Client: Which surface of the target, a LysM peptidoglycan-binding domain-containing protein from Clostridia, does this 76-residue minibinder cover?

The target sequence is: MIIYIVQPGDTLGMIANRFNVTIQEIIEHNWVGTDMLIFPGQILFIPRDHKHTYGDIDGADPFSMLQPYIRQQVLYVVQRGDTLTAIARRFDSTVEGIVEASSLEGPGDVIYPGQVLRIPIIGFR

The starting binder is: GLLYPFEFEGGVKMLDFDISEKVRKKMQKKLQKKFEKYYKEVMSKNLSEEEFRKRLAEHSREAVEIIFKVLEEDAQ

Predicted structure:
């Protein structure tokens, strides 16, 4: 069993790939909500599997490729000078996705330095 | 096996242990409470990037202390 402390810039996909496990295996062992939200300093319990388990999962199974990667969300702390458009481009997301995931009133809503946004990352593959 | 911890600005990021499900669940509950307190603290402040990294390293060291304390208690 690996105990991992989430670092700035980590995603569930990056962590799963680093430890040769699936996102689903991480979710099953941790209190990760259906929005797949993780934050720097969060502690994840990652099952240590055989090296061959990663290859078997990644074989011809199309379902292992789609669902977790499409719904990956990241917490982002707004910096001075940020805009929703620039943030969306940086994280391969959309303004509409950030607005909906972060419960903002619209794409023109004001964001503040130190505000936490939920960033839905699309097309992780 | 025990992996070498990867250090980042004075913090341990990863530990590898062979633990029972009972110990894991106990440890996970304590670590979740620790994280929730840390999260509320960080979100209530307007930290610079340097301040955030320092607080993260501090939190990580405290989390490791909890891990070893649970392992020590279970060994008795």
């Amino acid at each position: 069993m690996i105990i991992y402390i989430v670092q700035p810039g980590d995603t569930l996909g990056m962590i799963a790939n680093r430890f040769n496990v699936t996102i689903q295996e991480i979710i099953e062992h941790n209190w990760v909500g259906t929005d797949m939200l993780i934050f720097p300093g969060q502690i994840l319990f990652i099952p240590r599997d055989h090296k061959h388990t990663y290859g078997d999962i990644d074989g011809a199974d199309p379902f292992s490729m789609l669902q977790p990667y499409i719904r990956q969300q990241v917490l982002y702390v707004v910096q001075r000078g940020d805009t929703l458009t620039a943030i969306a481009r940086r994280f391969d997301s959309t303004v509409e996705g950030i607005v909906e995931a972060s419960s903002l009133e619209g794409p023109g809503d004001v964001i503040y330095p130190g505000q936490v946004l939920r960033i839905p990352i699309i097309g992780f593959r | 096996g025990l992996l070498y911890p990867f250090e980042f600005e004075g913090g341990v990021k990863m530990l590898d242990f062979d633990i029972s499900e009972k110990v894991r669940k106990k440890m996970q509950k304590k670590l979740q409470k620790k994280f929730e307190k840390y999260y509320k603290e960080v979100m209530s402040k307007n930290l610079s990037e340097e301040e955030f990294r320092k607080r993260l390293a501090e939190h990580s060291r405290e989390a490791v202390e909890i891990i070893f304390k649970v392992l020590e208690e279970d060994a008795q």

Consultant: The binder's second strand pairs with the target's first through backbone hydrogen bonds to Met1, Ile3 and Ile5. Its two helices cover a largely hydrophobic patch that includes the target's Phe39, Pro40, Ile43 and Phe45. All structures and effects here are computed from a model of the interface, not measured. Each trial mutates the incumbent, the best binder so far, and is compared with it.

Client: Binder Phe17 hydrogen-bonds to the backbone of target Met1 and rests against target Ile3. Would you expect F17D to help engagement?

Consultant: No, predicted engagement seems unaffected, so the starting design stays. Asp17 only grazes Met1, and the binder shifts, losing its backbone bond to target Ile5. The contacts don't explain why these losses cost so little.

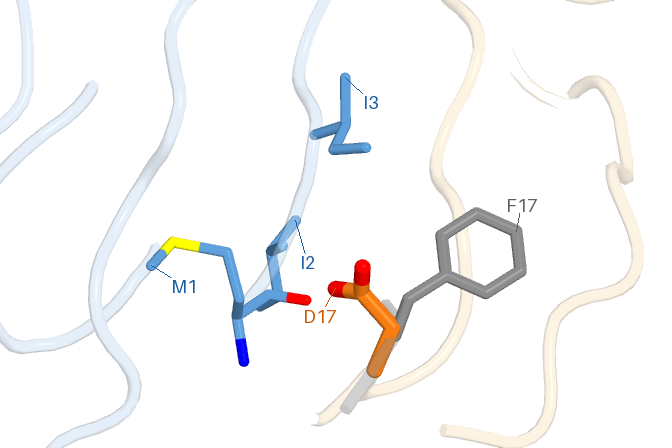
F17D near target Met1, Ile2 and Ile3, with the old side chain gray and overlaid on the new pose, the new one orange and the target blue. Throughout, dashed lines are the polar contacts of just the one model drawn; the text follows the consensus of the predictions, so the two can differ.

Client: Binder Lys13 pairs with target Ile5 and touches Gln7, while Phe17 sits as before. Is it correct that K13L+F17V outperforms the incumbent?

Consultant: Correct, it is predicted to, and it becomes the incumbent. Both positions keep their contacts, and in a shifted pose Leu13 also reaches target Val77. Leucine may suit that nonpolar neighbor, and valine favors strands, but their contributions cannot be separated.

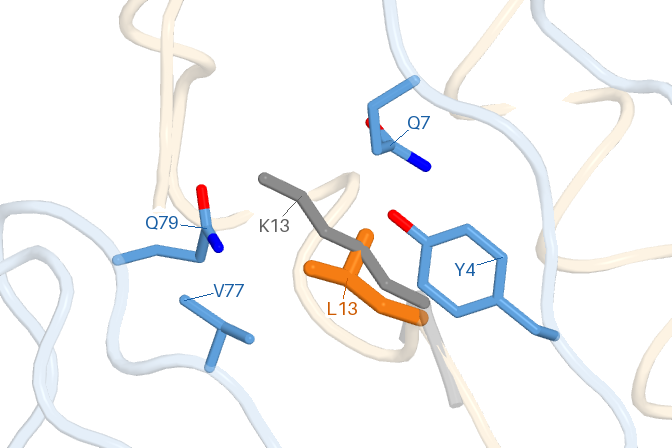
K13L, overlaid on the new pose, with target Tyr4, Gln7, Val77 and Gln79.

Client: Binder Asp18, in a loop, forms a salt bridge with target Arg71. Say we engineer in D18E: gain, loss or no real change?

Consultant: No real change in predicted binding, so Asp18 stays. Glu18 keeps the charge but finds no lasting partner, which suggests the bridge contributes little.

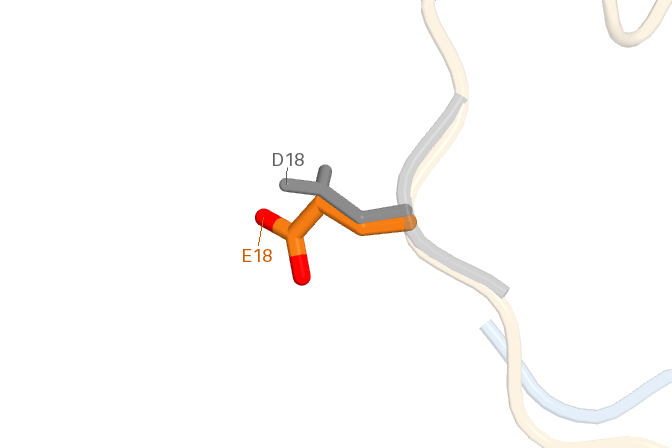
D18E, overlaid on the new pose, with no target residue near enough to draw.

Client: Binder Pro5 has no stable contact, Phe8 brushes target Gln79 and Arg90, and Leu15 pairs with target Ile3 and touches Val74. Is P5V+F8Y+L15I a weaker or stronger partner?

Consultant: Stronger, the model suggests, and all three carry forward. The pose shifts, and the binder's first strand now pairs with the target: Val5 bonds to the backbone of target Gln73, and Leu3 to that of target Leu75. Tyr8 meets target Tyr69, while Ile15 keeps its backbone bond. Proline lacks an amide hydrogen, so replacing it plausibly permits the new pairing, though no mutation is tested alone.

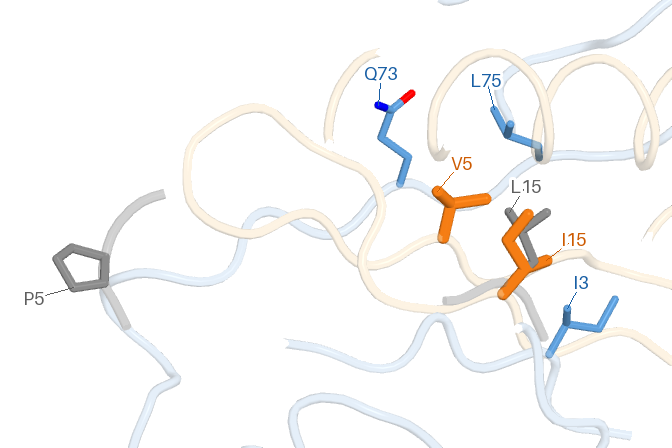
L15I and P5V, overlaid on the new pose, with target Ile3, Gln73 and Leu75.

Client: Phe68, on the binder's second helix, lies against target Leu75 and Val116. Is F68H predicted to bind more strongly?

Consultant: No, it appears to bind more weakly, and Phe68 stays. His68 keeps Val116 but loses Leu75. A smaller, more polar ring probably covers these aliphatic side chains less well.

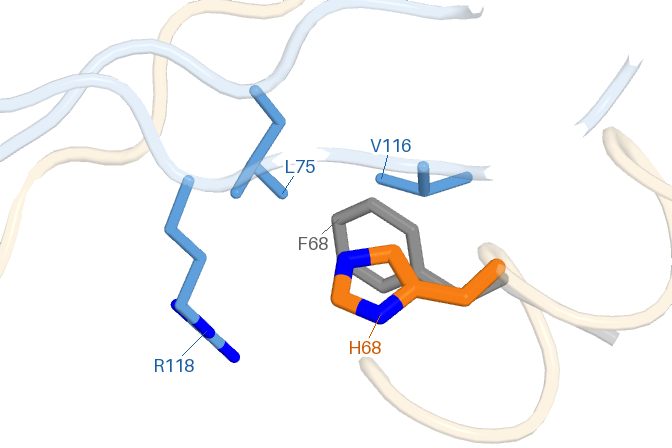
F68H with target Leu75, Val116 and Arg118.

Client: Phe35, on the binder's first helix, contacts target Phe39, Gly41 and Gln42. Tell me whether F35I loses or gains affinity.

Consultant: Neither, by prediction, so the incumbent stands. Ile35 trades target Gly41 for Ile43, while binder Tyr38 and Val42 lose touch with Phe39. A nonaromatic hydrophobic side chain seems sufficient here.

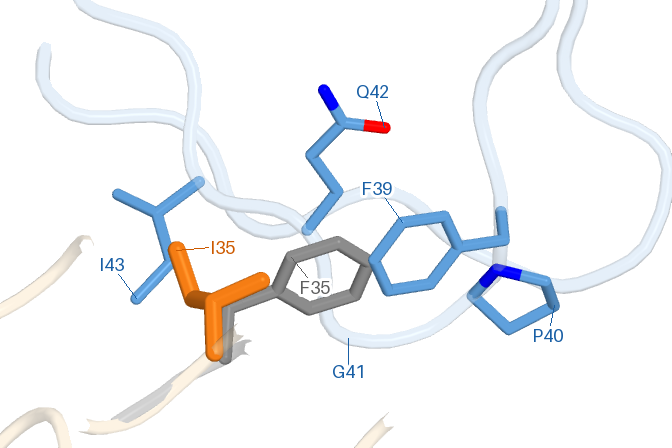
F35I with target Phe39, Pro40, Gly41, Gln42 and Ile43.

Client: Binder Leu3 meets target Leu75 through both a backbone bond and packing. Would you expect L3I to help?

Consultant: Yes, it is expected to help, and it carries forward. Ile3 makes the same contacts, so they don't explain the gain. Isoleucine may steady the strand by branching near the backbone while keeping leucine's bulk.

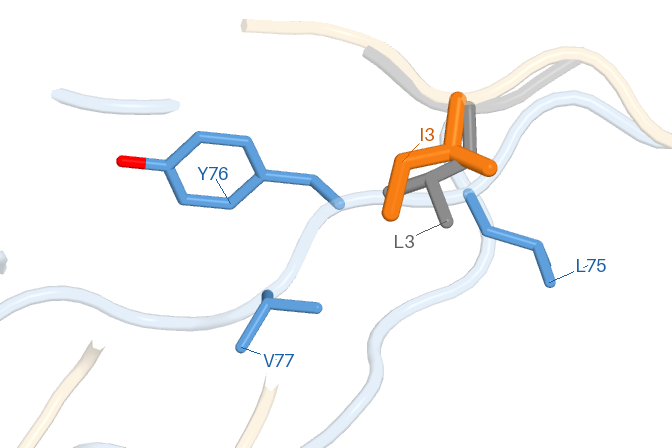
L3I with target Leu75, Tyr76 and Val77.

Client: Binder Gly1 lightly touches target Leu75, Tyr76 and Arg90, and Ala75 skims Val77 through Arg80, plus Pro113 and Gly114. Is it correct that G1N+A75E outperforms the incumbent?

Consultant: Incorrect; it underperforms in the model and is dropped. Asn1 has no settled contact, Glu75 only brushes target Gln79, and binder Ile3 loses its backbone bond to target Leu75. Either larger, polar residue might crowd this end of the interface.

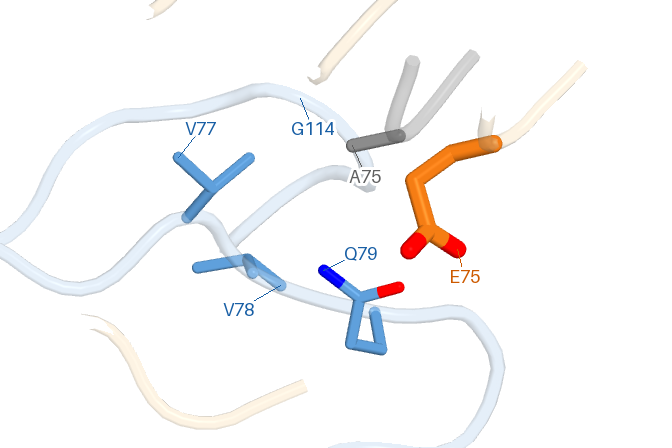
A75E with target Val77, Val78, Gln79 and Gly114.

Client: Binder Phe6 nestles against target Tyr54, Ile70 and Gln72. With F6E, is there a gain, a loss or no real change?

Consultant: A large predicted loss, so Phe6 stays. Glu6 hardly reaches Ile70, and binder Leu2 and Ile3 lose packing too. The ring probably fills a mostly nonpolar site and anchors the first strand, which a flexible carboxylate side chain cannot do.

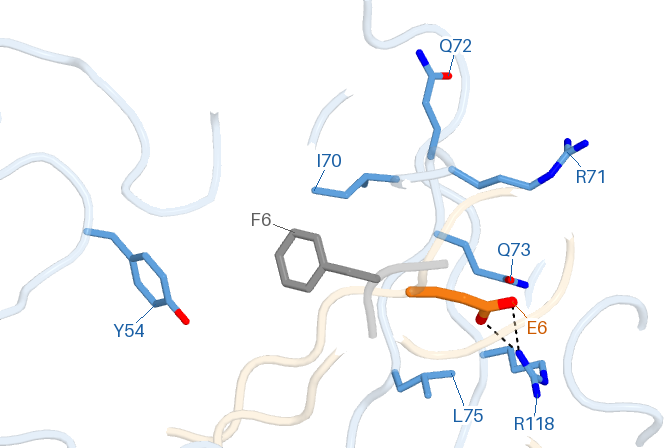
F6E with target Tyr54, Ile70, Gln72 and their neighbors.

Client: Binder Ile15 pairs with target Ile3, and Arg24 lies on target Met1 and Phe45. Is I15P+R24Q a weaker or stronger partner?

Consultant: Much weaker in the prediction, and it is discarded. Pro15 makes no sustained contact, Gln24 keeps only Phe45, and the binder shifts, losing the bond from Val5 to target Gln73. Proline likely disrupts strand pairing, but the shorter side chain at 24 may share the blame.

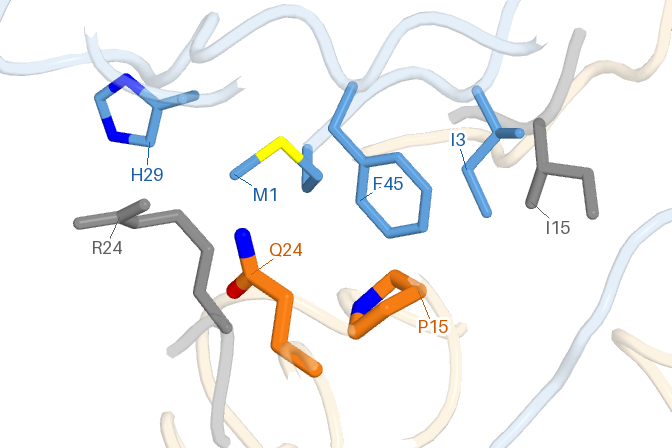
R24Q and I15P with target Met1, Ile3, His29 and Phe45.

Client: Binder Phe6 still sits among target Tyr54, Ile70 and Gln72, and Val12 just grazes target Ile5. Is F6V+V12E predicted to bind more strongly?

Consultant: No, it appears to bind far more weakly, and neither mutation is kept. Glu12 gains target Gln7 and a salt bridge to Arg18, but Val6 only skims Tyr69 and Ile70, and backbone bonds to target Arg71 and Gln73 vanish. Together with F6E, this suggests position 6 needs bulk as well as hydrophobicity, although V12E may contribute.

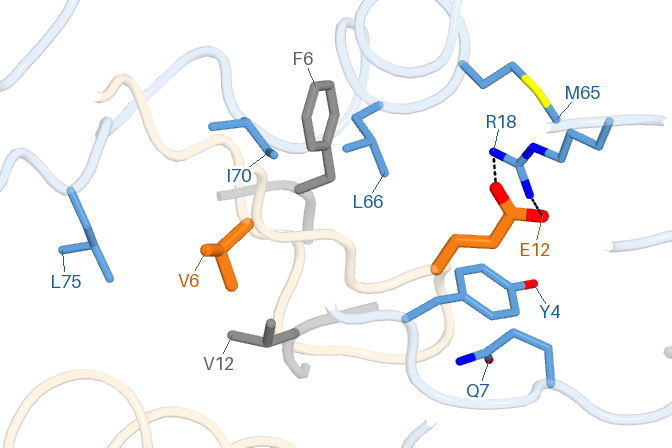
F6V and V12E with target Gln7, Arg18, Ile70 and their neighbors.

Client: Binder Leu13 pairs with target Ile5 and contacts Gln7 and Phe63, while Ser60 touches that same Ile5. Does L13I+S60Q lose or gain affinity?

Consultant: Predicted affinity is about level, so the incumbent remains. Ile13 gives up Phe63, and Gln60 adds a hydrogen bond to Gln7. The effects may cancel, or both may be small.

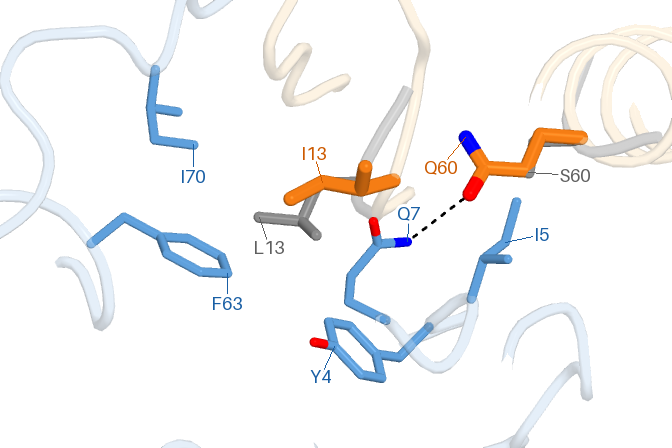
L13I and S60Q with target Tyr4, Ile5, Gln7, Phe63 and Ile70.

Client: Binder Gly11 has no regular contact, and Met14 sits among target Ile2, Tyr4, Phe19, Tyr54 and Phe63. Would you expect G11N+M14E to help?

Consultant: Yes, the model says it should, and this is the new incumbent. Glu14 keeps all those neighbors except Phe63 and hydrogen-bonds to Tyr54, which binder Asp16 stops doing. Glutamate's methylenes can pack while its tip accepts a hydrogen bond, which may explain the gain. Asn11 makes no steady contact, but could act through the binder's fold.

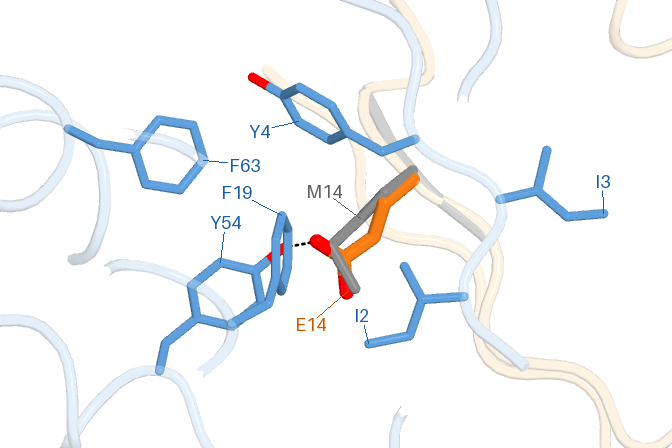
M14E with target Ile2, Ile3, Tyr4, Phe19, Tyr54 and Phe63.

Client: Back to binder Arg24, resting on target Met1 and Phe45. Is it correct that R24G outperforms the incumbent?

Consultant: Incorrect; it is predicted to underperform badly, so Arg24 stays. Gly24 scarcely meets Phe45, and new salt bridges elsewhere do not compensate. Arginine's long side chain probably serves as packing surface, and glycine may also loosen the helix. That fits the loss of Met1 with glutamine.

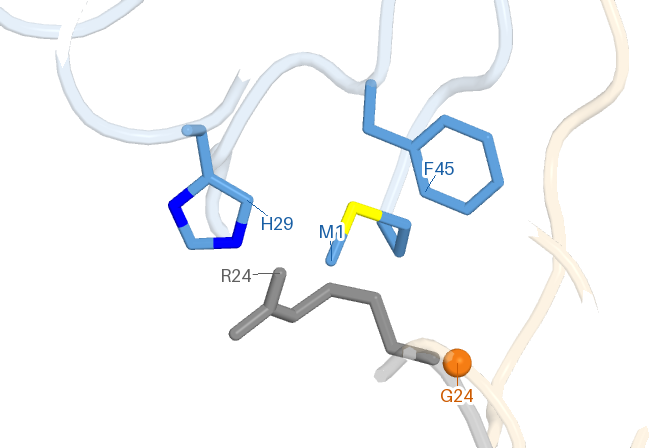
R24G with target Met1, His29 and Phe45.

Client: Binder Ile3 pairs with and presses against target Leu75, and Lys29 brushes target Trp31. Does I3V+K29E bring a gain, a loss or no real change?

Consultant: A large computed loss, and both are left behind. Glu29 still brushes Trp31, but Val3 loses the backbone bond and only grazes target Val74 and Leu75. Binder Leu2 and Tyr4 also leave Val74. Valine branches like isoleucine yet may be too short, though the charge reversal at 29 could matter too.

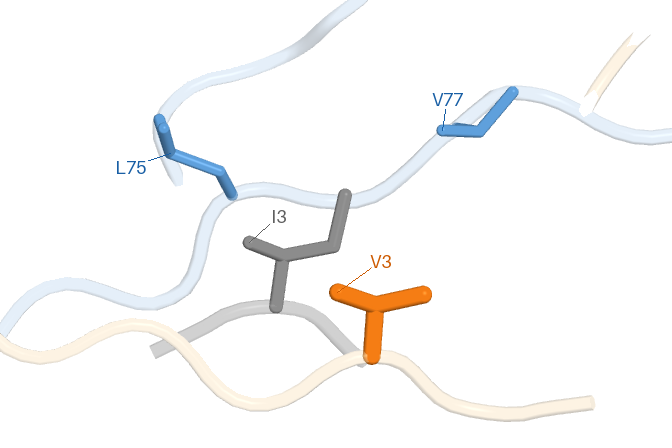
I3V with target Leu75 and Val77.

Client: Binder Leu71 makes only glancing contact with target Val77. Is L71K a weaker or stronger partner?

Consultant: Far weaker, according to the prediction, so Leu71 stays. Lys71 holds no contact, the pose shifts, binder Leu2 leaves target Phe91 and Ile119, and binder Ile3 loses its backbone bond. So light a contact hardly explains this; leucine may instead support the binder's own packing beside the first strand.

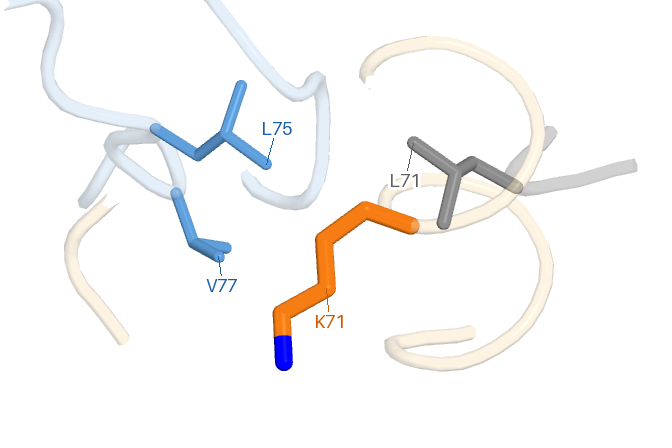
L71K with target Leu75 and Val77.

Client: Which design is best overall?

Consultant: The incumbent carrying L3I+P5V+F8Y+G11N+K13L+M14E+L15I+F17V. Its modelled interface is confident, and its predicted binding is far better than the starting design's.

Its sequence is: GLIYVFEYEGNVLEIDVDISEKVRKKMQKKLQKKFEKYYKEVMSKNLSEEEFRKRLAEHSREAVEIIFKVLEEDAQ

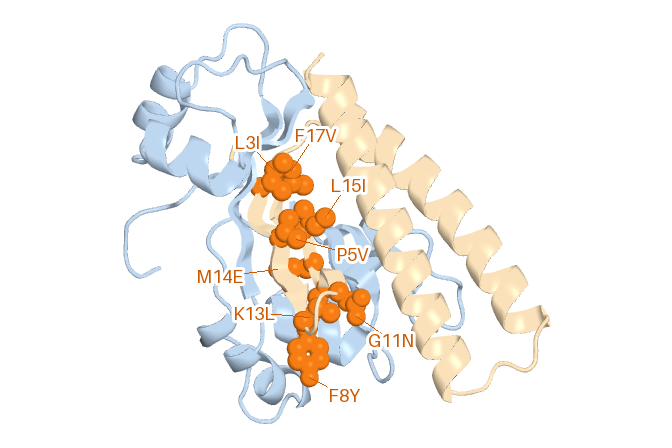
The final complex, with the target pale blue, the binder pale orange and side chains that differ from the start as orange spheres.

Client: What does this target want from a binder?

Consultant: The predictions favor backbone pairing along two target strands: binder positions 3, 5 and 7 with Leu75, Gln73 and Arg71, and positions 13, 15 and 17 with Ile5, Ile3 and Met1. They favor isoleucine at 3, a large aromatic at 6, long arginine at 24, phenylalanine at 68 and leucine at 71. Valine at 5 and glutamate at 14 also look suitable, though each arrives with other mutations. The helices keep hydrophobic side chains over the target's Phe39, Ile43 and Phe45, with some freedom at binder position 35.

They disfavor proline in the paired strands, shrinking the side chains at 6 or 24 and probably 3, and polar or charged replacements at 6, 68 or 71. In these models, extra salt bridges do not make up for lost packing and strand pairing.